Interviewer: How does an antibody grip a largely helical surface where hydrophobic side chains lie among charged ones? That is the problem posed by this cell division protein from Campylobacter.

The target sequence is: MKTNDEKIAEQDLIYEINILLDAMLLYAGVKRERLADAAQLYIENIDVVLQNSDASGADEVIAVVEFLRSKYAELFENKG

The starting Fv is: VH: QITLKESGPTLVKPTQTLTLTCTFSGFDFDEAPVALSWIRQPPGKALEWLASIDKYDDKSYNPSLKSRLTVTKDTSKNQVVLTMTNMDPVDTATYYCAREDISAFEYWGQGTLVTVSS VL: DIQMTQSPSSLSTSVGDRVTITCRASQDVGLLLAWYQQKPGKAPKLLIYDASTLQSGVASRFSGSGSGTDFTFTISSLQPEDVATYFCQQLYSGPDTFGQGTKLEIK

Predicted structure:
Amino acid sequence: MKTNDEKIAEQDLIYEINILLDAMLLYAGVKRERLADAAQLYIENIDVVLQNSDASGADEVIAVVEFLRSKYAELFENKG
Amino acid sequence: QITLKESGPTLVKPTQTLTLTCTFSGFDFDEAPVALSWIRQPPGKALEWLASIDKYDDKSYNPSLKSRLTVTKDTSKNQVVLTMTNMDPVDTATYYCAREDISAFEYWGQGTLVTVSS
Amino acid sequence: DIQMTQSPSSLSTSVGDRVTITCRASQDVGLLLAWYQQKPGKAPKLLIYDASTLQSGVASRFSGSGSGTDFTFTISSLQPEDVATYFCQQLYSGPDTFGQGTKLEIK
Repeated sequence: MKTNDEKIAEQDLIYEINILLDAMLLYAGVKRERLADAAQLYIENIDVVLQNSDASGADEVIAVVEFLRSKYAELFENKG
Repeated sequence: QITLKESGPTLVKPTQTLTLTCTFSGFDFDEAPVALSWIRQPPGKALEWLASIDKYDDKSYNPSLKSRLTVTKDTSKNQVVLTMTNMDPVDTATYYCAREDISAFEYWGQGTLVTVSS
Repeated sequence: DIQMTQSPSSLSTSVGDRVTITCRASQDVGLLLAWYQQKPGKAPKLLIYDASTLQSGVASRFSGSGSGTDFTFTISSLQPEDVATYFCQQLYSGPDTFGQGTKLEIK
């Protein structure tokens, strides 16, 4: 059974994880107007990408982002 | 039961625009996996992916054909439409509609042969 | 584009023989590779996805293996109904390119 303080702490962690995901996708070059779509695609594809990968830790995140960049290039800003 | 069916003209003259419609049933496009795709196959040749459209209305195109292709959807009619401009005899092929999941194209239409000739 | 190269381009063998087809990707595609069977006048039929996972309803004589750039498709004991063209496809990078196909015939 969770106390009110434990529920607040969990909500703060969930919020922090979500904004870190958003910030990471923006730094990776995701168009700001596509951020919600990119975050959803990240979540939907994480398991399939990682079952095909030896990556661990931060490299897991990188592997999924590189998959999105390769598969869903229109989410990302073009670089000259 | 998931079904896909291509419809449109079977004979097109050079320079004309081809419009093909994929009518689908048996799934909700807004809750389905990622995309409906158009693929073509010239007689005796390899399959060539052309375009896709997903539930977010993202459209992806084969880069070599992008200037000639437009894909749109009307989920109220369960339809996805491909338009290909400036048709040429080399574009003669069977055109397929298929549903793409991340891992494969599990569901395909029967295909429609489009012949481009004078 | 990631190029998919199949080998051999055609194969003629006997009922009951083991058939092996290879597919090589020009770049690492992980396990995101599918195998299809296509009979004349028909749409491709999915046989294997994620390199080695057998699609539901597909005979157990079909199998796949490999990862990264080198993939193998196997029919353990060829049956008459297996006469078809077989294609690999990568699904890692758009466009989702297909191999050129392997035409399988019975002697």

Designer: It has to cover the greasy parts without stranding a charge. Every structure and binding effect here is computed rather than measured. Numbering is sequential along each chain, not by an antibody scheme; binder residues carry VH or VL, and the others are the target's.

Interviewer: Does VL L31H with Y92P improve binding?

Designer: No, predicted binding is worse. VL Leu31 in CDR-L1 rests against Asn52, and VL Tyr92 in CDR-L3 against Phe67 and Ser70. The mutant cannot be placed reliably. Proline removes an aromatic ring and constrains the backbone, but either substitution could be responsible.

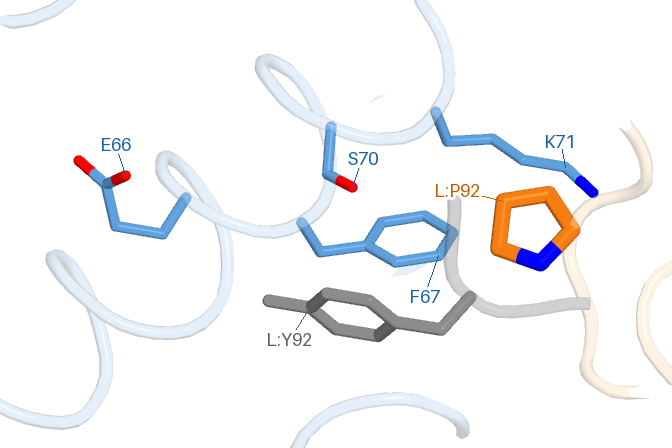
VL Y92P is overlaid on the incumbent's pose near Phe67 and Ser70, with the old side chain gray, the new one orange and target residues blue. These views use one predicted model apiece and draw its polar contacts as dashes; the text goes by what most predictions agree on, which may be fewer bonds.

Interviewer: True or false: VL L32Q with L91W changes binding very little.

Designer: False; modelled binding deteriorates, with no dependable pose. VL Leu32 in CDR-L1 covers Val48 and Phe67, while VL Leu91 in CDR-L3 makes a backbone hydrogen bond to Lys71. Glutamine may be too polar for that patch, or tryptophan may crowd the loop.

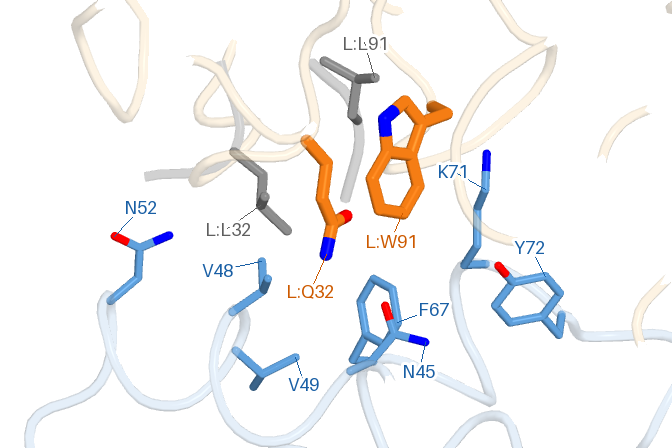
VL L91W and L32Q are shown with Val48, Phe67 and Lys71.

Interviewer: Does VL D50Y with L91E leave binding unchanged?

Designer: No, computed binding goes down. VL Asp50 in CDR-L2 only grazes Gln51, and the new contacts are uncertain. Glutamate might seem a partner for Lys71, but VL Leu91 bonds to it through the backbone, so the side chain need not point that way.

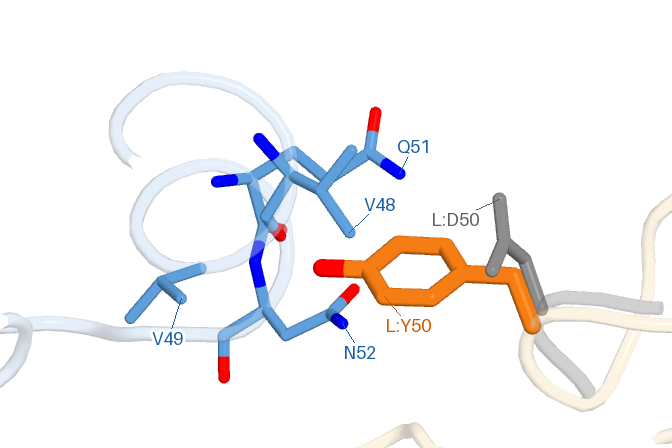
VL D50Y is laid onto the incumbent's pose beside Gln51 and Asn52.

Interviewer: Against the incumbent, has the VL L91D and D96E mutant improved binding?

Designer: No, predicted binding has declined, and the pose is unresolved. Both original CDR-L3 residues engage Lys71, VL Asp96 through a salt bridge. Lengthening that acid and adding another nearby may upset the geometry around the lysine.

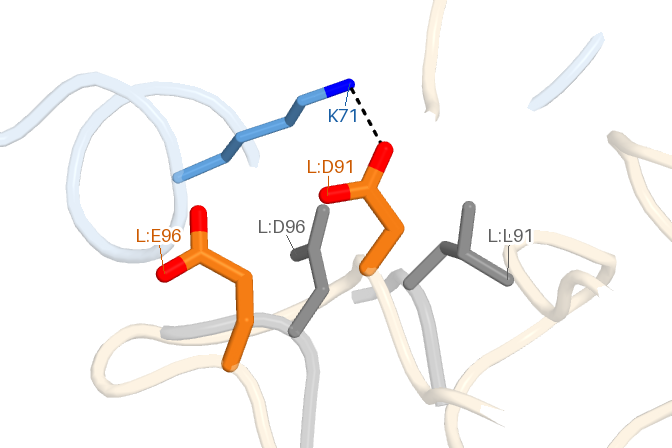
VL L91D and D96E appear with Lys71.

Interviewer: Does VH I102N with VL G30Q raise, lower or preserve binding?

Designer: It lowers it in the prediction, leaving no trustworthy placement. VH Ile102 in CDR-H3 lies on Val48 and Phe67, whereas VL Gly30 in CDR-L1 has no consistent contact. A polar amide on that hydrophobic patch is a plausible cause, though the pair cannot be separated.

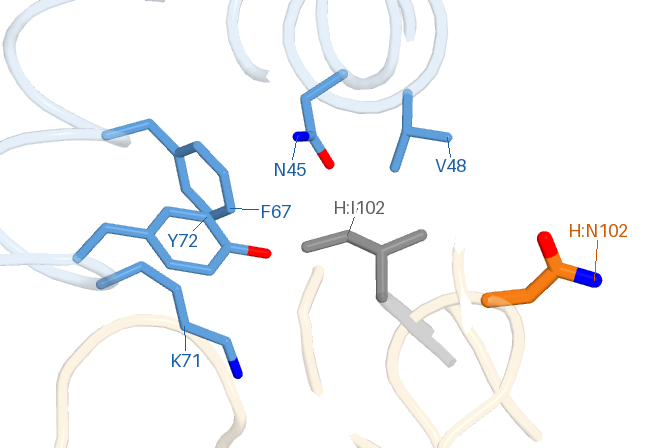
VH I102N is superimposed on the incumbent's pose near Val48 and Phe67.

Interviewer: If VH K55S were made, would binding suffer?

Designer: Yes, it is expected to. VH Lys55 in CDR-H2 only brushes Glu44, yet the serine mutant has no reliable pose. So light a contact explains little, although attraction between opposite charges could matter at a distance.

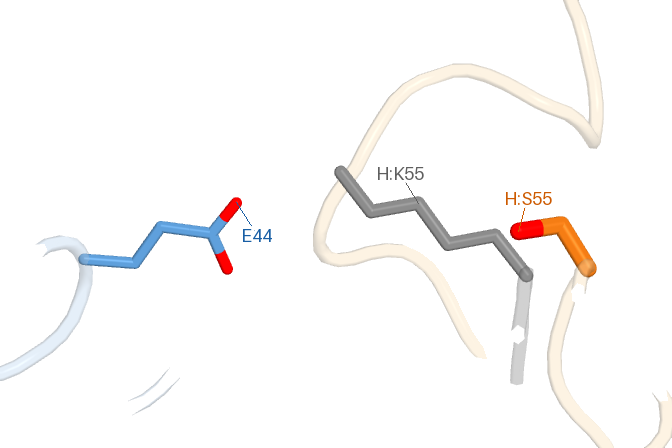
VH K55S is overlaid on the incumbent's pose beside Glu44.

Interviewer: Does VL Y92V with S93R improve binding?

Designer: No, it makes modelled binding worse, and where the mutant sits is unclear. Valine offers Phe67 and Ser70 less surface than tyrosine does, and bulky arginine may not reproduce the hydrogen bond from VL Ser93 to Ser70.

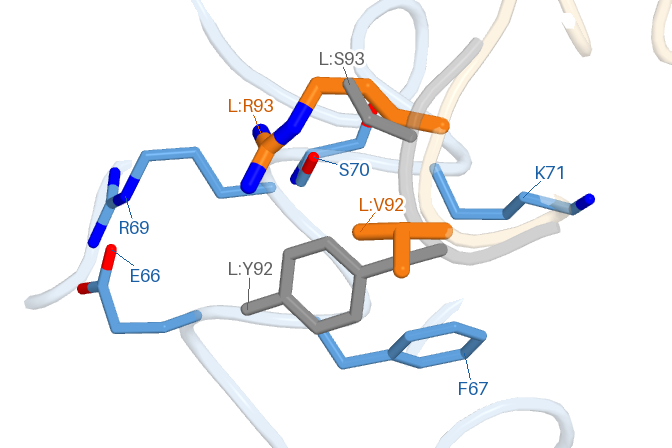
VL Y92V and S93R are laid onto the incumbent's pose near Phe67, Arg69 and Ser70.

Interviewer: True or false: VL D96S alone changes binding very little.

Designer: False; predicted binding deteriorates. No convincing pose emerges, but serine has no charge with which to keep the Lys71 salt bridge. This single substitution suggests that the charge pair matters.

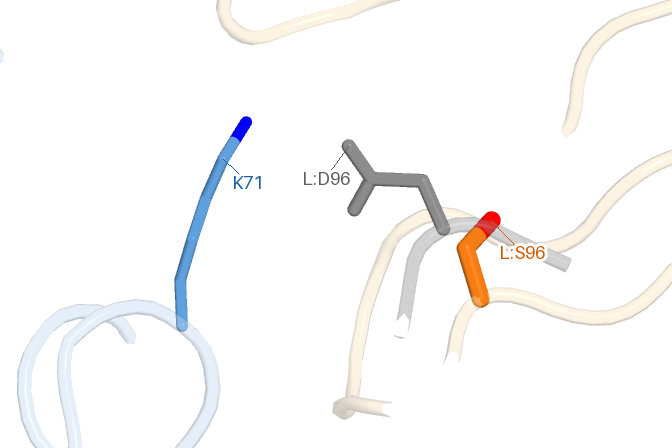
VL D96S is shown with Lys71.

Interviewer: Does VH I102V with VL L32F leave binding unchanged?

Designer: No, computed binding goes up, and this mutant becomes the incumbent. VH Val102 is smaller but still covers Val48 and Phe67. Where VL Leu32 meets those same residues, phenylalanine reaches Val49, Asn52 and Phe67. Both positions stay hydrophobic, and the broad ring may fit the surface better, though credit belongs to the pair.

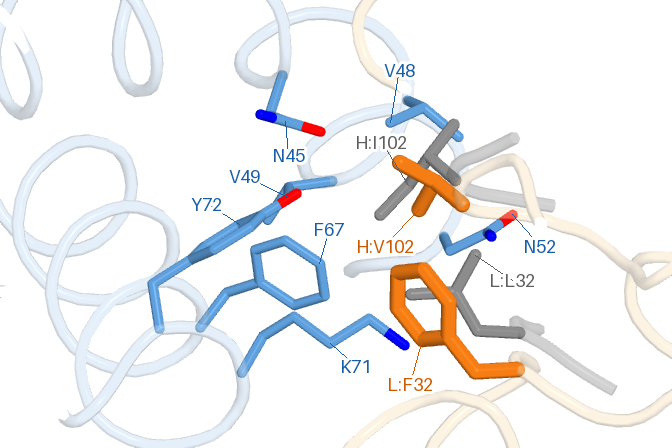
VH I102V and VL L32F appear with Val48, Val49, Asn52 and Phe67.

Interviewer: Compared with that incumbent, has VL L31N with D96Y improved binding?

Designer: No, predicted binding has declined sharply, without a credible pose. Asparagine replaces the leucine lying against Asn52, and tyrosine puts a large neutral ring in place of the acid paired with Lys71. Losing that charge probably contributes.

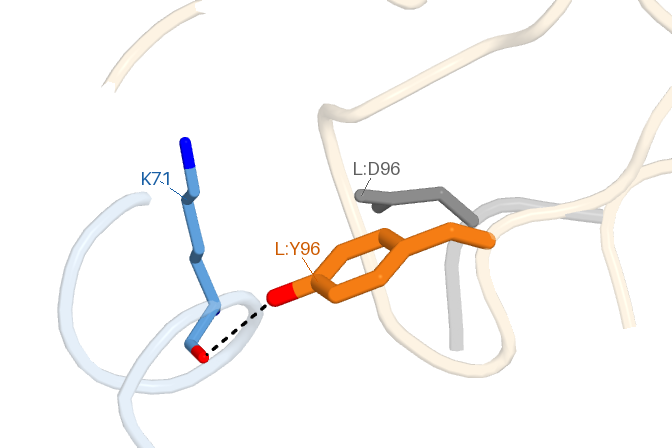
VL D96Y is drawn with Lys71.

Interviewer: Does VL D96Q raise, lower or preserve binding?

Designer: It lowers modelled binding greatly, and the placement becomes uncertain. Glutamine can form hydrogen bonds but cannot replace the salt bridge to Lys71. As with serine, polarity alone seems insufficient.

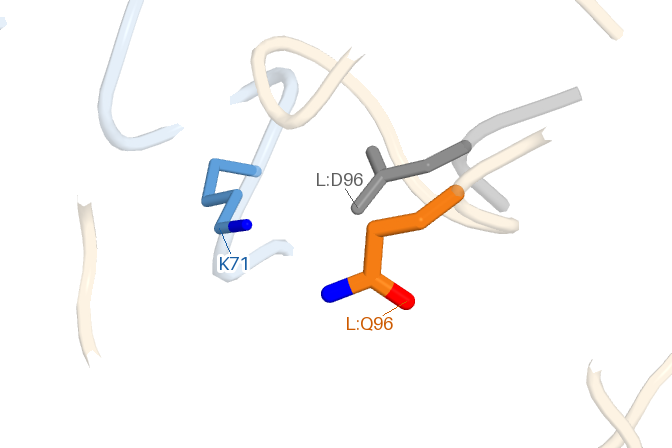
VL D96Q appears beside Lys71.

Interviewer: If VH D58V and VL L31A were made, would binding suffer?

Designer: No, it is predicted to improve, and both carry forward. VH Asp58 in CDR-H2 forms a salt bridge with Arg34 but sits against the similarly charged Glu74. Valine instead nestles against Tyr72 and Leu75, plausibly trading repulsion for hydrophobic contact. Nearby, VH Tyr56 gains a backbone hydrogen bond to Arg34, a hydrogen bond to Glu44 and contact with Gln40. VL Ala31 still touches Asn52.

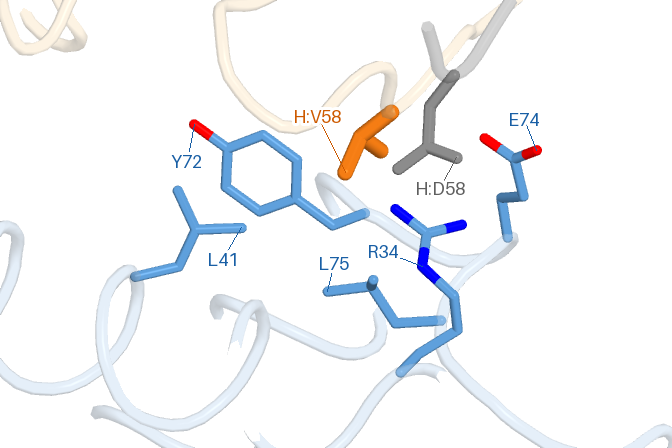
VH D58V is shown with Arg34, Tyr72, Glu74 and Leu75.

Interviewer: Does VH A35L improve binding?

Designer: Yes, in the prediction, so it joins the incumbent. VH Ala35 in CDR-H1 makes no persistent contact, while leucine reaches Tyr72, probably filling space beside the ring. The hydrogen bond from VL Ser93 to Ser70 disappears, apparently an affordable loss.

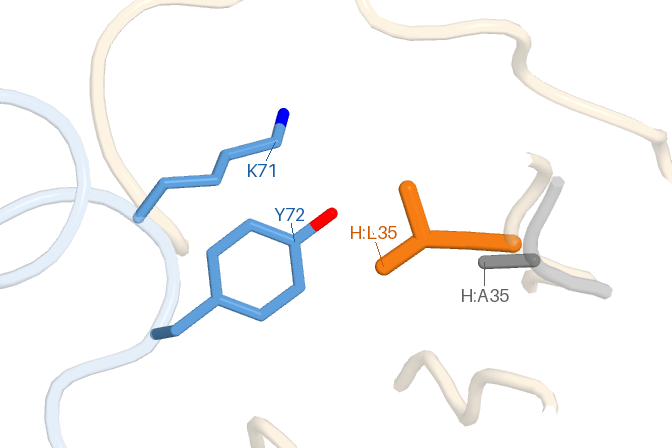
VH A35L is drawn with Lys71 and Tyr72.

Interviewer: True or false: VL P95S changes binding very little.

Designer: False; computed binding improves, and serine is kept. Neither residue at this CDR-L3 position steadily touches the target, but VL Ser93 gains a backbone hydrogen bond to Lys71. Removing proline's constraint may let the loop settle more favorably.

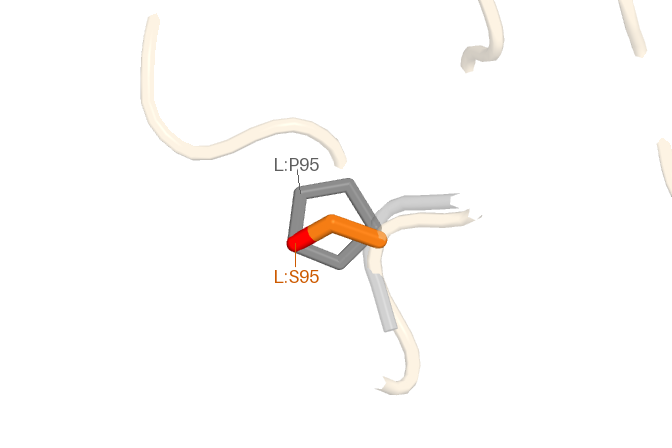
VL P95S is shown with no target residue close enough to draw.

Interviewer: Does the reversion VH V58D leave binding unchanged?

Designer: No, predicted binding goes down, so valine stays. Aspartate recovers the Arg34 salt bridge but again approaches Glu74 and gives up the packing against Tyr72 and Leu75. VH Tyr56 also loses its hydrogen bonds to Arg34 and Glu44. This isolates valine's benefit, and suggests that a salt bridge can cost more than it returns.

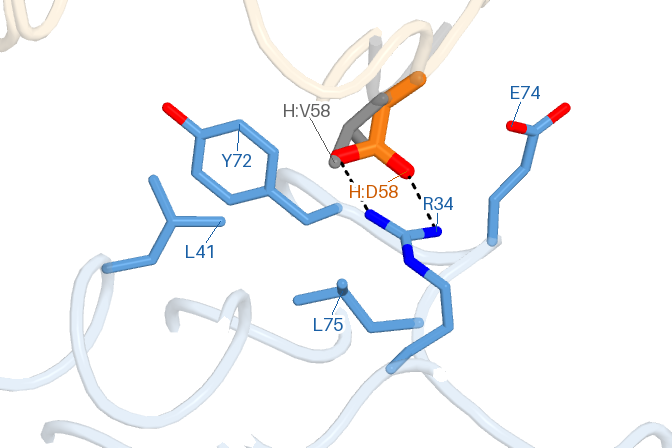
VH V58D appears with Arg34, Tyr72, Glu74 and Leu75.

Interviewer: Against the incumbent, has VH D54N with VL D96E improved binding?

Designer: No, modelled binding has declined, and the antibody sits differently. VH Asp54 in CDR-H2 skims Leu41 and Tyr72, whereas asparagine hydrogen-bonds to the Glu66 backbone and to Ser70, which it also rests against. VL Glu96 keeps the Lys71 salt bridge. The new bonds may simply reflect a less favorable pose, and neither substitution can be blamed alone.

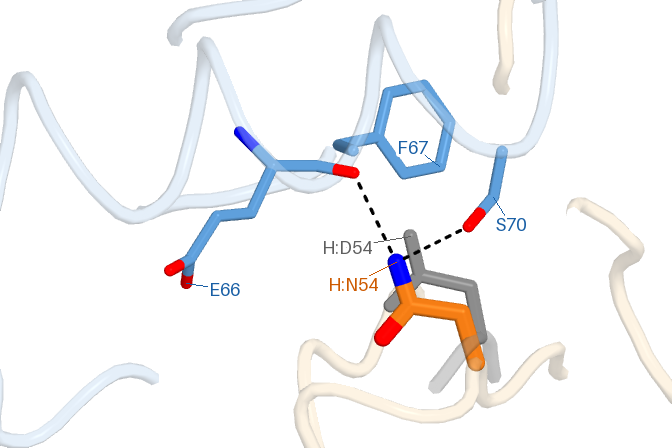
VH D54N is shown near Glu66, Phe67 and Ser70, with the old binder laid onto the new pose.

Interviewer: Which design comes out best overall?

Designer: The one carrying VH A35L, D58V and I102V with VL L31A, L32F and P95S. Its predicted binding is far better than the starting design's, and its interface is modelled with confidence.

Its sequence is: VH: QITLKESGPTLVKPTQTLTLTCTFSGFDFDEAPVLLSWIRQPPGKALEWLASIDKYDVKSYNPSLKSRLTVTKDTSKNQVVLTMTNMDPVDTATYYCAREDVSAFEYWGQGTLVTVSS VL: DIQMTQSPSSLSTSVGDRVTITCRASQDVGAFLAWYQQKPGKAPKLLIYDASTLQSGVASRFSGSGSGTDFTFTISSLQPEDVATYFCQQLYSGSDTFGQGTKLEIK

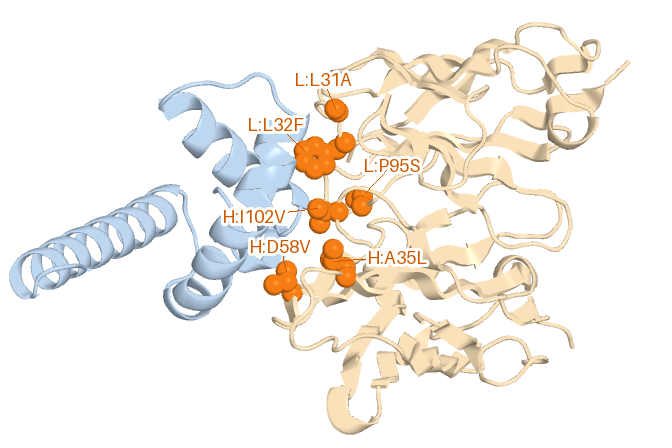
The whole final complex shows the target in pale blue and the binder in pale orange, with side chains that differ from the start as orange spheres.

Interviewer: What does this target want from a binder?

Designer: The predictions favor surrounding Lys71, with salt bridges from VL Asp96 and VH Glu100 and backbone hydrogen bonds from VL Leu91 and VL Ser93. They favor hydrophobic cover over Val48, Val49 and Phe67, shared among compact VH Val102 and aromatic VL Phe32 and VL Tyr92, with a small VL Ala31 sufficing at Asn52. Around Tyr72 they prefer aliphatic side chains, VH Leu35 and VH Val58, while VH Lys55 and VH Tyr56 engage Glu44 by salt bridge and hydrogen bond. Serine is preferred to proline at VL 95.

They argue against a neutral residue at VL 96, an acid at VH 58 beside Glu74, and serine at VH 55. More tentatively, because those substitutions come in pairs, they discourage polar side chains at VH 102 and VL 32, acids or tryptophan at VL 91, and losing the ring at VL 92.